Designing a nanobody against a Fusobacterium FeoA family protein

A surface built from strands, helices and loops poses a mixed chemical problem: a binder must cover greasy side chains while giving partners to the charges and backbone groups it shields from water. Here that surface belongs to a FeoA family protein from Fusobacterium, and the binder is a 125-residue nanobody. All structures and binding effects below are computed, and none is measured.

Target sequence: MVVPLAFAEQNKYFTIKNINSSSREKITLAEKGICTGNKICLIKNTSDNFIVKIGQCQYVIGFGFARNIMVEC

Starting nanobody: DVQLVESGGGLVQPGGSLRLSCAASGRTISNDIVGWFRQAPGKAREFVVAILRDSSFNDAVSLEGRFTISRDNAKNTVYLQINSLRPEDTAVYYCASITSSPFTFGPLEELAEYWGQGTLVTVSS

Predicted starting complex, target first:
């Protein structure tokens, strides 16, 4: 089942299935480890922002980017 | 000018508790993401906990639930309650604030626009 990151269960790692954004946005996300096949953990979200864990690092991702990230549940 | 000033550090015994404060001036931080970081001697600075406008979170692996963050918007201040202190908690503790938007993206530490000077916590062995 593939869902937007915003609907993923918190504190569990999921595999990024695809990213529905422009090539420039995909490159920017990939530089920080957000690309298809990598694992991402949703820590917390609000209406505006998402806190995620990728490897050992915590990232803020604004809703404008996060809405395009699809994960495999 | 925007300033964050940490206070409340000191020497404590193992098992003790401390409450750190991060008081902001020059900017209202009630809508910011405010985070606490710490740096032990000889180690990289590490994330401890952060508070979003209406919630908080921890890295449970690192902290085992011993750190609680809270906010008093009337005082423009964020607090870090540290319980069950251990010698490995000895570090300089920094607060940092991040202006958030729908187009914010990056590591918490790199996004922080304002940093305090830090407050030292020493836990005797």
């Amino acid at each position: 089942m593939v869902v937007p990151l915003a609907f993923a269960e918190q504190n569990k790692y999921f595999t990024i299935k695809n990213i529905n954004s422009s090539s420039r946005e995909k490159i920017t996300l990939a530089e920080k480890g957000i690309c298809t096949g990598n694992k991402i953990c949703l820590i917390k979200n609000t209406s505006d922002n998402f806190i995620v864990k990728i490897g050992q690092c915590q990232y803020v991702i604004g809703f404008g980017f996060a809405r395009n990230i699809m994960v495999e549940c | 000018d925007v300033q964050l000033v940490e206070s409340g550090g000191g020497l404590v015994q193992p098992g003790g508790s401390l409450r750190l404060s991060c008081a902001a001036s020059g900017r209202t931080i009630s809508n910011d993401i405010v985070g606490w970081f710490r740096q032990a001697p000889g180690k990289a600075r590490e994330f401890v906990v952060a508070i979003l406008r209406d919630s908080s979170f921890n890295d449970a692996v690192s902290l085992e639930g011993r750190f609680t963050i809270s906010r008093d918007n009337a005082k423009n201040t964020v607090y870090l309650q540290i319980n069950s202190l251990r010698p490995e908690d000895t570090a300089v503790y920094y607060c940092a604030s991040i202006t958030s938007s729908p187009f914010t993206f990056g590591p918490l530490e790199e996004l922080a626009e304002y940093w305090g000077q830090g407050t030292l916590v020493t836990v005797s062995s």

Numbering runs sequentially along each chain and follows no antibody scheme. Every change is made in the binder, and each design is compared with the template, the best design up to that point. Initially, the binder's CDR3 loop forms backbone hydrogen bonds along the target's Gln58 to Gly64 stretch, while CDR2 lies against the target's Ile43, Lys44, Thr46 and Ile51.

1. Problem: What does isoleucine in place of Pro102, in CDR3, do? Solution: The modelled interface improves. Isoleucine keeps proline's backbone hydrogen bonds to the target's Phe63 and Gly64 and adds side-chain contact with the target's Asp48 and Phe63. Covering more surface at no cost in hydrogen bonds probably explains the gain. This design becomes the template.

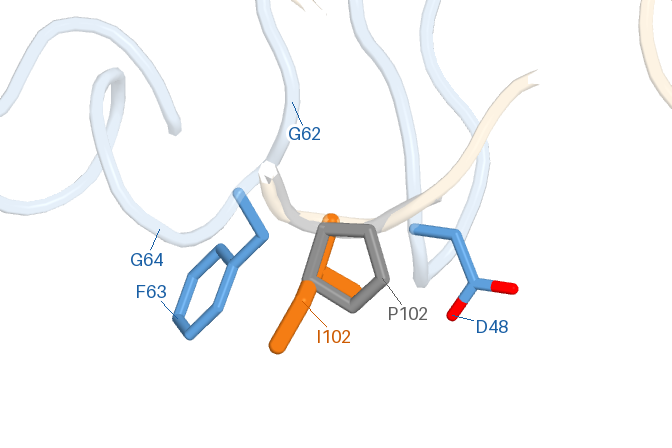
Isoleucine (orange) in place of Pro102 (gray), with the target's Asp48, Gly62, Phe63 and Gly64 (blue). Dashes in these pictures mark polar contacts in a single prediction; the text follows the consensus of the predictions, so the two can differ.

2. Problem: How does tyrosine in place of Ser101, in CDR3, fare? Solution: The design is predicted to bind far worse and is dropped. Serine only grazes the target's Asp48, Asn49 and Gly62. With tyrosine, the complex cannot be modelled reliably, suggesting that this lightly touching position has little room for a ring.

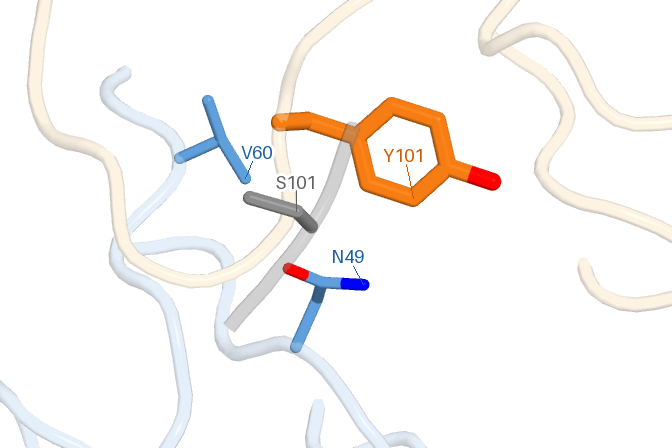
Tyrosine in place of Ser101, with the target's Asn49 and Val60.

3. Problem: What follows from tyrosine in place of Ser56, in CDR2? Solution: The score is essentially unchanged. Serine has no lasting contact with the target, and tyrosine merely brushes the target's Lys44, while the binder's Phe103 loses touch with the target's Gly64. Position 56 seems peripheral, and the template stays.

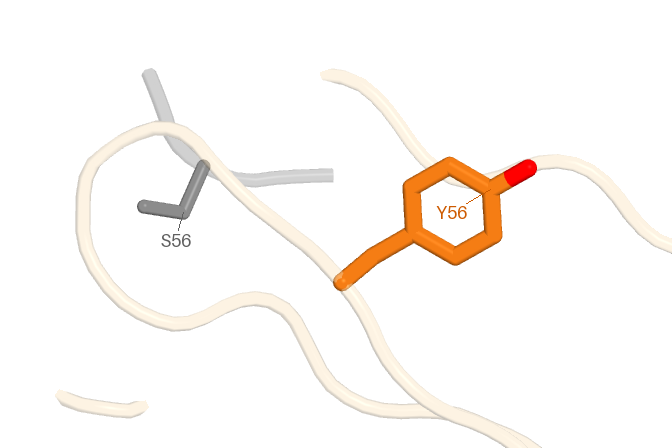
Tyrosine in place of Ser56, with the old binder laid onto the new pose and no target residue near enough to draw.

4. Problem: What is the effect of serine in place of Pro107, in CDR3? Solution: The design is superior by the score and becomes the template. Proline touches the target's Lys32 and Tyr59, whereas serine touches only Tyr59. The binder's Leu108 also loses its backbone hydrogen bond and side-chain contact with the target's Gln58. These losses do not explain the gain, though removing proline's ring may let the loop settle more easily.

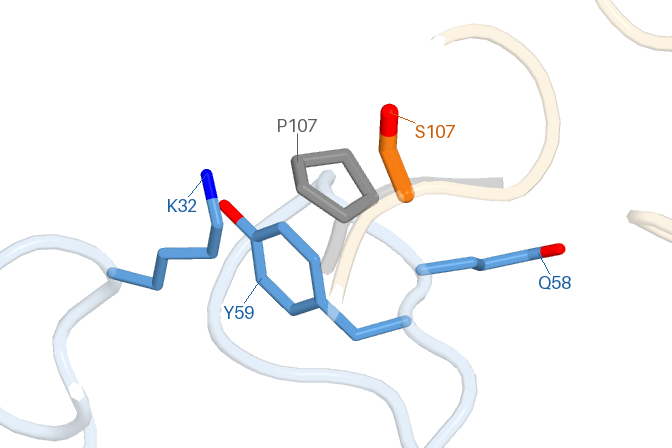
Serine in place of Pro107, with the target's Lys32, Gln58 and Tyr59.

5. Problem: How does aspartate in place of Ser100, in CDR3, compare? Solution: The modelled interface deteriorates, so serine stays. Both residues form a hydrogen bond with the target's Asn49, but aspartate also brings a negative charge close to the target's Asp48. Repulsion between the carboxylates is the likely cost.

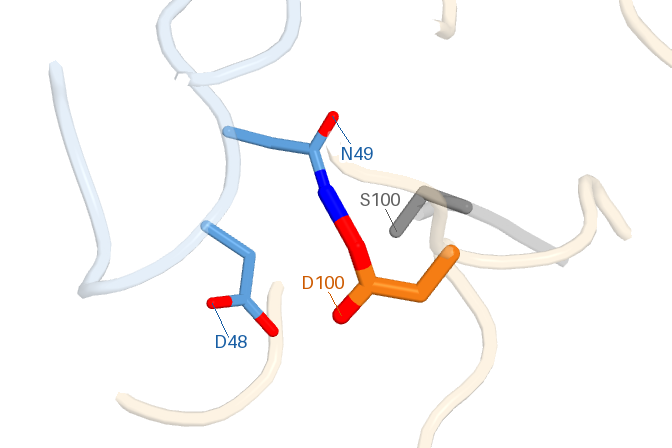
Aspartate in place of Ser100, with the target's Asp48 and Asn49.

6. Problem: What happens with arginine in place of Ser101? Solution: The design is far inferior by the score and is discarded. Serine's light contacts with the target's Asp48, Asn49 and Gly62 give way to an uncertain binding arrangement. Arginine could in principle pair with Asp48, but its result matches tyrosine's, pointing to size as the obstacle.

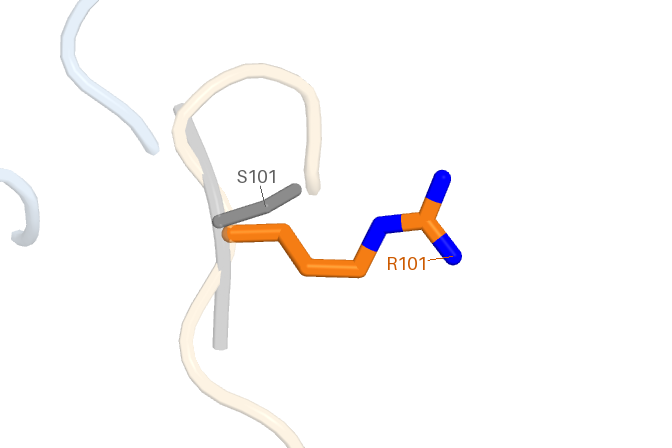
Arginine in place of Ser101, with no target residue near enough to draw.

7. Problem: What comes of combining isoleucine in place of Leu52, tyrosine in place of Phe103, tyrosine in place of Thr104 and arginine in place of Glu109? Solution: Predicted binding is far worse, and the template stands. In the template, Leu52 meets the target's Thr46 and Ile51, Phe103 meets its Gly64, and Glu109 has no steady partner. Thr104 rests on the target's Val60 and shares a backbone hydrogen bond with its Gly62. The new design yields no dependable complex, and no single change can be blamed.

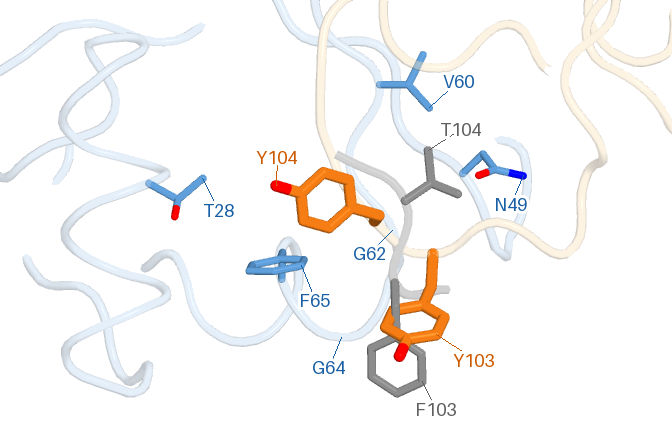
Tyrosines in place of Phe103 and Thr104, with target residues including Val60, Gly62, Gly64 and Phe65.

8. Problem: What does phenylalanine in place of Gly106, in CDR3, do? Solution: The modelled interface deteriorates sharply, and glycine is retained. Glycine makes a backbone hydrogen bond with the target's Val60, whereas the phenylalanine design has no trustworthy placement. A side chain here may obstruct the close approach of the two backbones.

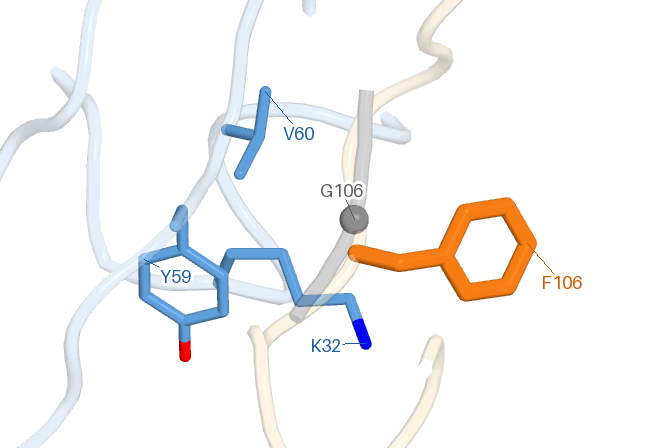
Phenylalanine in place of Gly106, with the target's Lys32, Tyr59 and Val60.

9. Problem: How does a design fare with isoleucine in place of Phe57, alanine in place of Ser100, methionine in place of Ser101 and leucine in place of Gly106? Solution: It is far inferior by the score and is set aside. The template's Phe57 covers the target's Ile43, Lys44, Ile51 and Gln58, and its Ser100 bonds to the target's Asn49. The new contacts cannot be established. Enlarging positions 101 and 106 is suspect, given earlier designs, but this combination isolates neither.

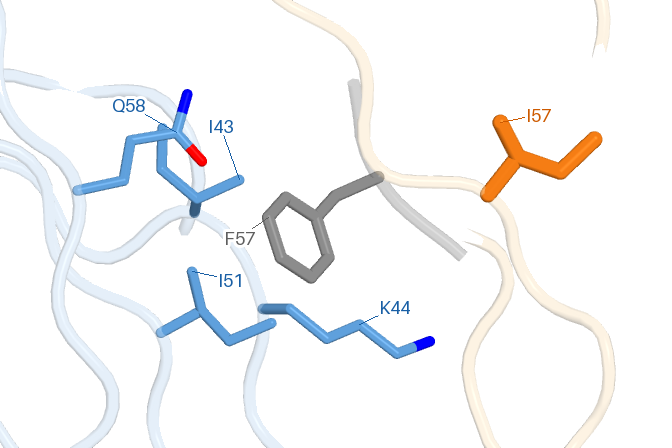
Isoleucine in place of Phe57, with the target's Ile43, Lys44, Ile51 and Gln58.

10. Problem: What about leucine in place of Gly106 alone? Solution: The design is predicted to bind far worse and is dropped. Glycine's backbone bond to the target's Val60 again gives way to an unresolved complex. This change alone could account for design 9, and the difficulty extends beyond aromatic rings.

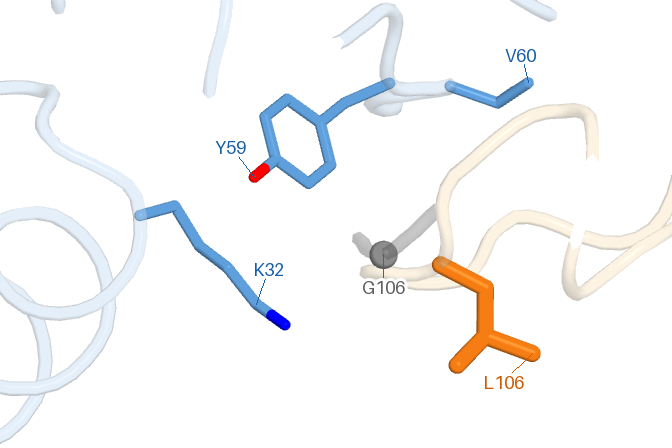
Leucine in place of Gly106, with the target's Lys32, Tyr59 and Val60.

11. Problem: What results from glutamate in place of Ser55, in CDR2? Solution: The modelled interface holds about level, and the template stays. Serine skims the target's Asn45, while glutamate lies against the target's Thr46. It forms no salt bridge with the target's nearby Lys44, which may be why the charge adds little.

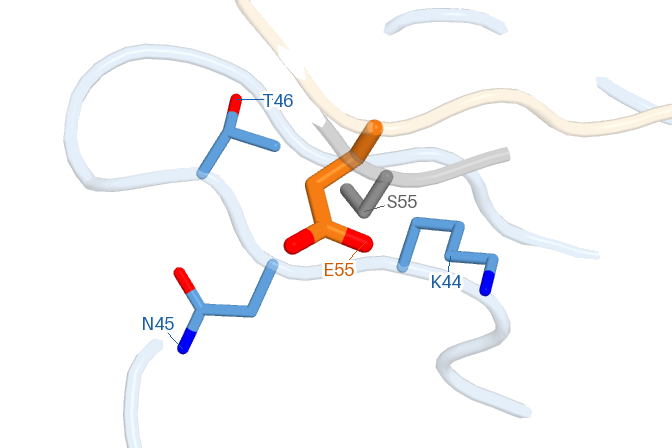
Glutamate in place of Ser55, with the target's Lys44, Asn45 and Thr46.

12. Problem: How does histidine in place of Gly106 compare? Solution: It is far inferior by the score, so glycine remains. The template's backbone bond to the target's Val60 has no reliable counterpart in the new model. A polar ring fares like the greasy side chains, implicating bulk or the loss of glycine's backbone freedom.

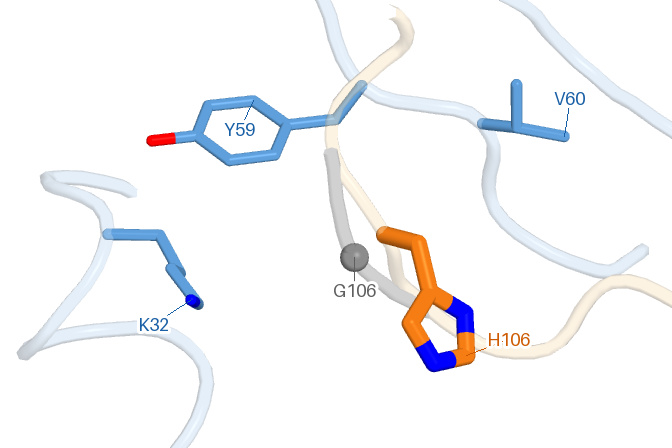
Histidine in place of Gly106, with the target's Lys32, Tyr59 and Val60.

13. Problem: What is the effect of methionine in place of Leu52, in CDR2? Solution: Predicted binding is about the same, and leucine stays. Both side chains touch the target's Thr46 and Ile51, so one nonpolar group appears to do the other's job.

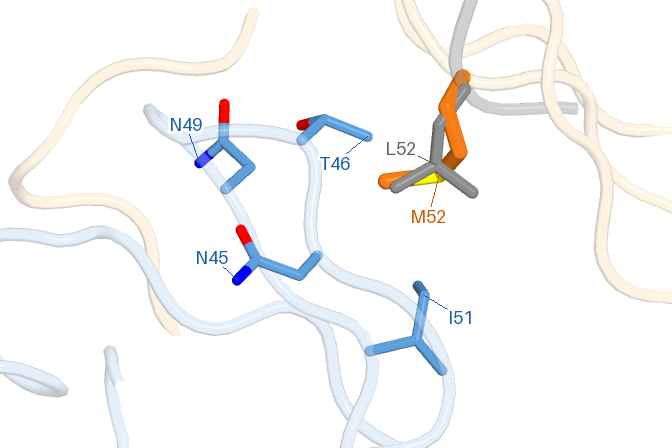
Methionine in place of Leu52, with the target's Asn45, Thr46, Asn49 and Ile51.

14. Problem: And isoleucine in place of Leu52? Solution: The modelled interface improves, making this the template. Isoleucine keeps the target's Thr46 but loses its Ile51. Meanwhile, the binder's Arg53 gains contact with Thr46, and the binder's Ser55 with the target's Lys44. Branching nearer the backbone, which leucine and methionine lack, may reseat CDR2. This change is therefore unlikely to explain design 7 by itself.

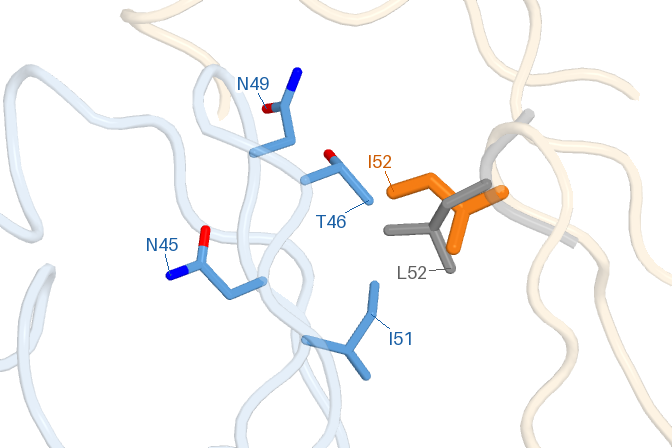
Isoleucine in place of Leu52, with the target's Asn45, Thr46, Asn49 and Ile51.

15. Problem: What follows from tryptophan in place of Phe57, in CDR2? Solution: The design is roughly equal by the score and is not adopted. Phenylalanine touches the target's Lys44 and Ile51. Tryptophan keeps Ile51 and trades Lys44 for a hydrogen bond to the target's Gln58, while the binder's Arg53 leaves the target's Thr46. Gains and losses apparently cancel.

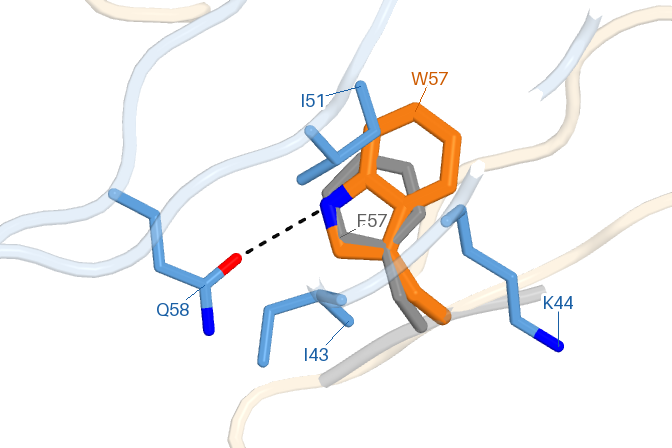
Tryptophan in place of Phe57, with the target's Ile43, Lys44, Ile51 and Gln58.

16. Problem: What comes of tryptophan in place of Ser55, isoleucine in place of Phe57, glutamine in place of Thr104 and valine in place of Glu110? Solution: The modelled interface deteriorates greatly, and the template stands. The original residues provide contacts with the target's Lys44, Ile51, Val60 and Gly62, plus a salt bridge from Glu110 to the target's Lys32. Valine cannot make that bridge, but with four changes and no credible complex, the cause remains open.

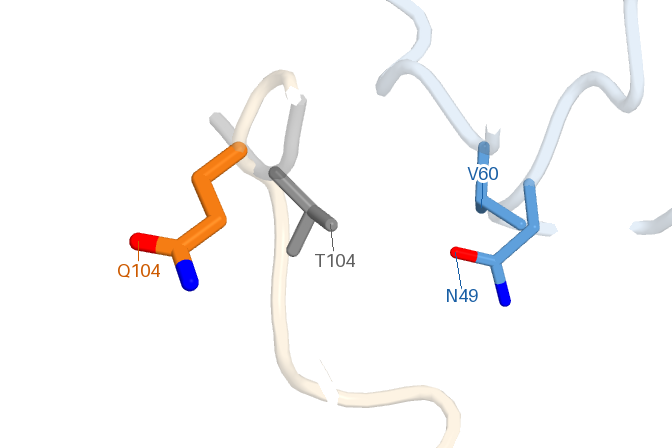
Glutamine in place of Thr104, with the target's Asn49 and Val60.

17. Problem: What comes of alanine in place of Ser55, tryptophan in place of Phe57, arginine in place of Ser100 and leucine in place of Thr104? Solution: The design is predicted to bind better, and all four changes enter the template. Arg100 exchanges serine's hydrogen bond to the target's Asn49 for a salt bridge with its Asp48. Leu104 keeps threonine's contact with the target's Val60 and backbone bond to its Gly62. Trp57 again bonds to the target's Gln58, and Ala55 leaves the target's Lys44 to graze its Thr46. The binder's Ile33 and Arg53 lose the target's Val60 and Thr46, respectively. The salt bridge complements the lesson of design 5, and leucine plausibly suits the greasy Val60, but neither is tested alone.

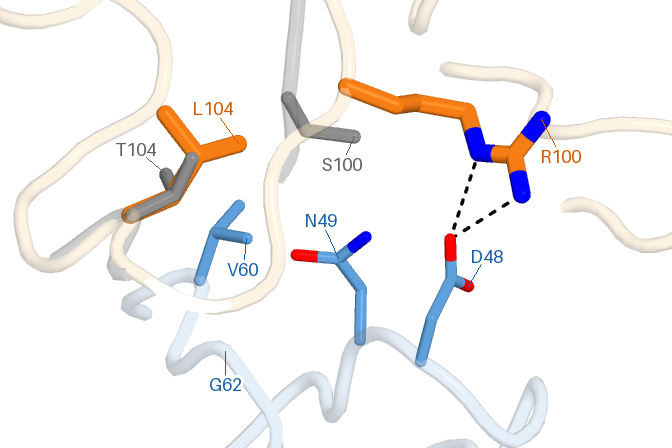
Arginine in place of Ser100 and leucine in place of Thr104, with the target's Asp48, Asn49, Val60 and Gly62.

18. Problem: How does a design fare with alanine in place of Ser56, asparagine in place of Asp59, tryptophan in place of Phe105 and glycine in place of Glu110? Solution: It is far inferior by the score and is discarded. In the template, Ser56 and Asp59 only skim the target's Lys44 and Gln58. Phe105, however, nestles among the target's Thr28, Leu29, Lys32, Ile34, Ile61 and Phe65, and Glu110 pairs with that lysine. An overfilled pocket or the lost charge pair could be responsible, but the uncertain model cannot separate them.

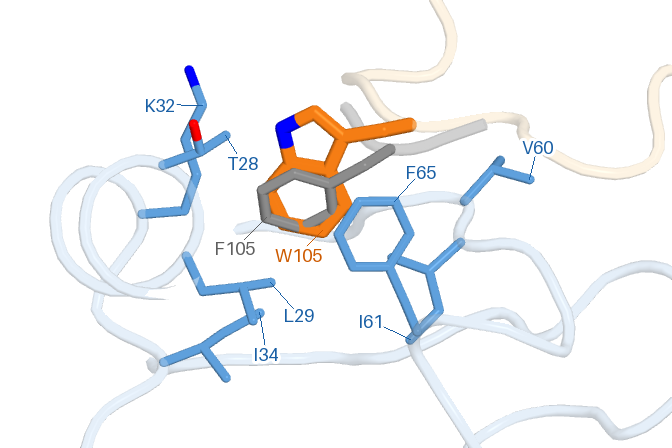
Tryptophan in place of Phe105, with target residues including Thr28, Leu29, Lys32, Ile34, Ile61 and Phe65.

19. Problem: What does leucine in place of Gly106 do in the present template? Solution: Predicted binding is again far worse, and glycine stays. The template retains glycine's backbone bond to the target's Val60, while the leucine design cannot be placed with confidence. The intervening changes seem not to have eased this constraint.

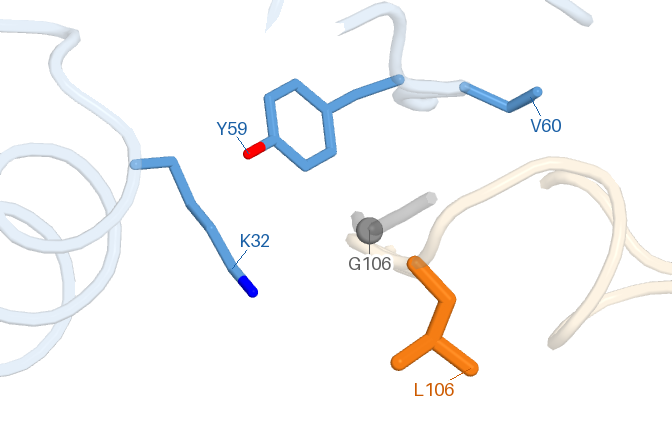
Leucine in place of Gly106 in the updated template, with the target's Lys32, Tyr59 and Val60.

Design 17 is the best overall, carrying Ile52, Ala55, Trp57, Arg100, Ile102, Leu104 and Ser107. Its interface is modelled with confidence, and it is predicted to bind far better than the starting nanobody.

Final sequence: DVQLVESGGGLVQPGGSLRLSCAASGRTISNDIVGWFRQAPGKAREFVVAIIRDASWNDAVSLEGRFTISRDNAKNTVYLQINSLRPEDTAVYYCASITRSIFLFGSLEELAEYWGQGTLVTVSS

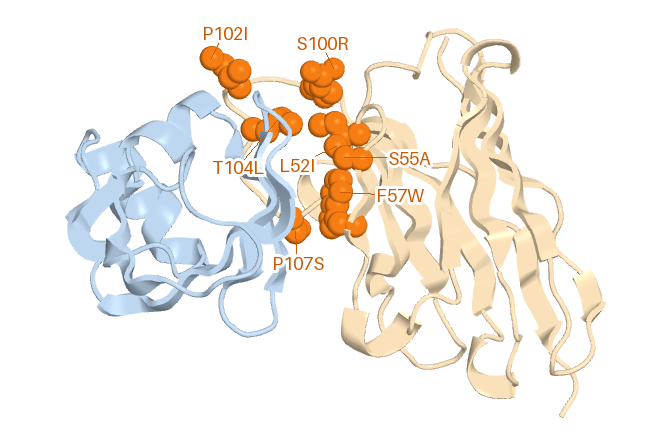
The final complex, with the target in pale blue, the binder in pale orange and side chains that differ from the start as orange spheres.

For this target, the predictions favor a CDR3 whose backbone pairs with the target's Val60, Gly62, Phe63 and Gly64 through binder positions 102, 104 and 106. They favor isoleucine at 102, serine over proline at 107, and keeping glycine at 106 and a small residue at 101. The best design also has Phe105 in the largely nonpolar pocket, Leu104, Leu108 and Leu111 around the target's Val60, and Arg100 and Glu110 opposite the target's Asp48 and Lys32, although none of these is isolated as a change. In CDR2, the predictions favor isoleucine at 52, accept phenylalanine or tryptophan at 57 against the target's Ile51, and show little preference among the single changes at 55 and 56. They argue against bulk at 101 or 106 and a negative charge at 100.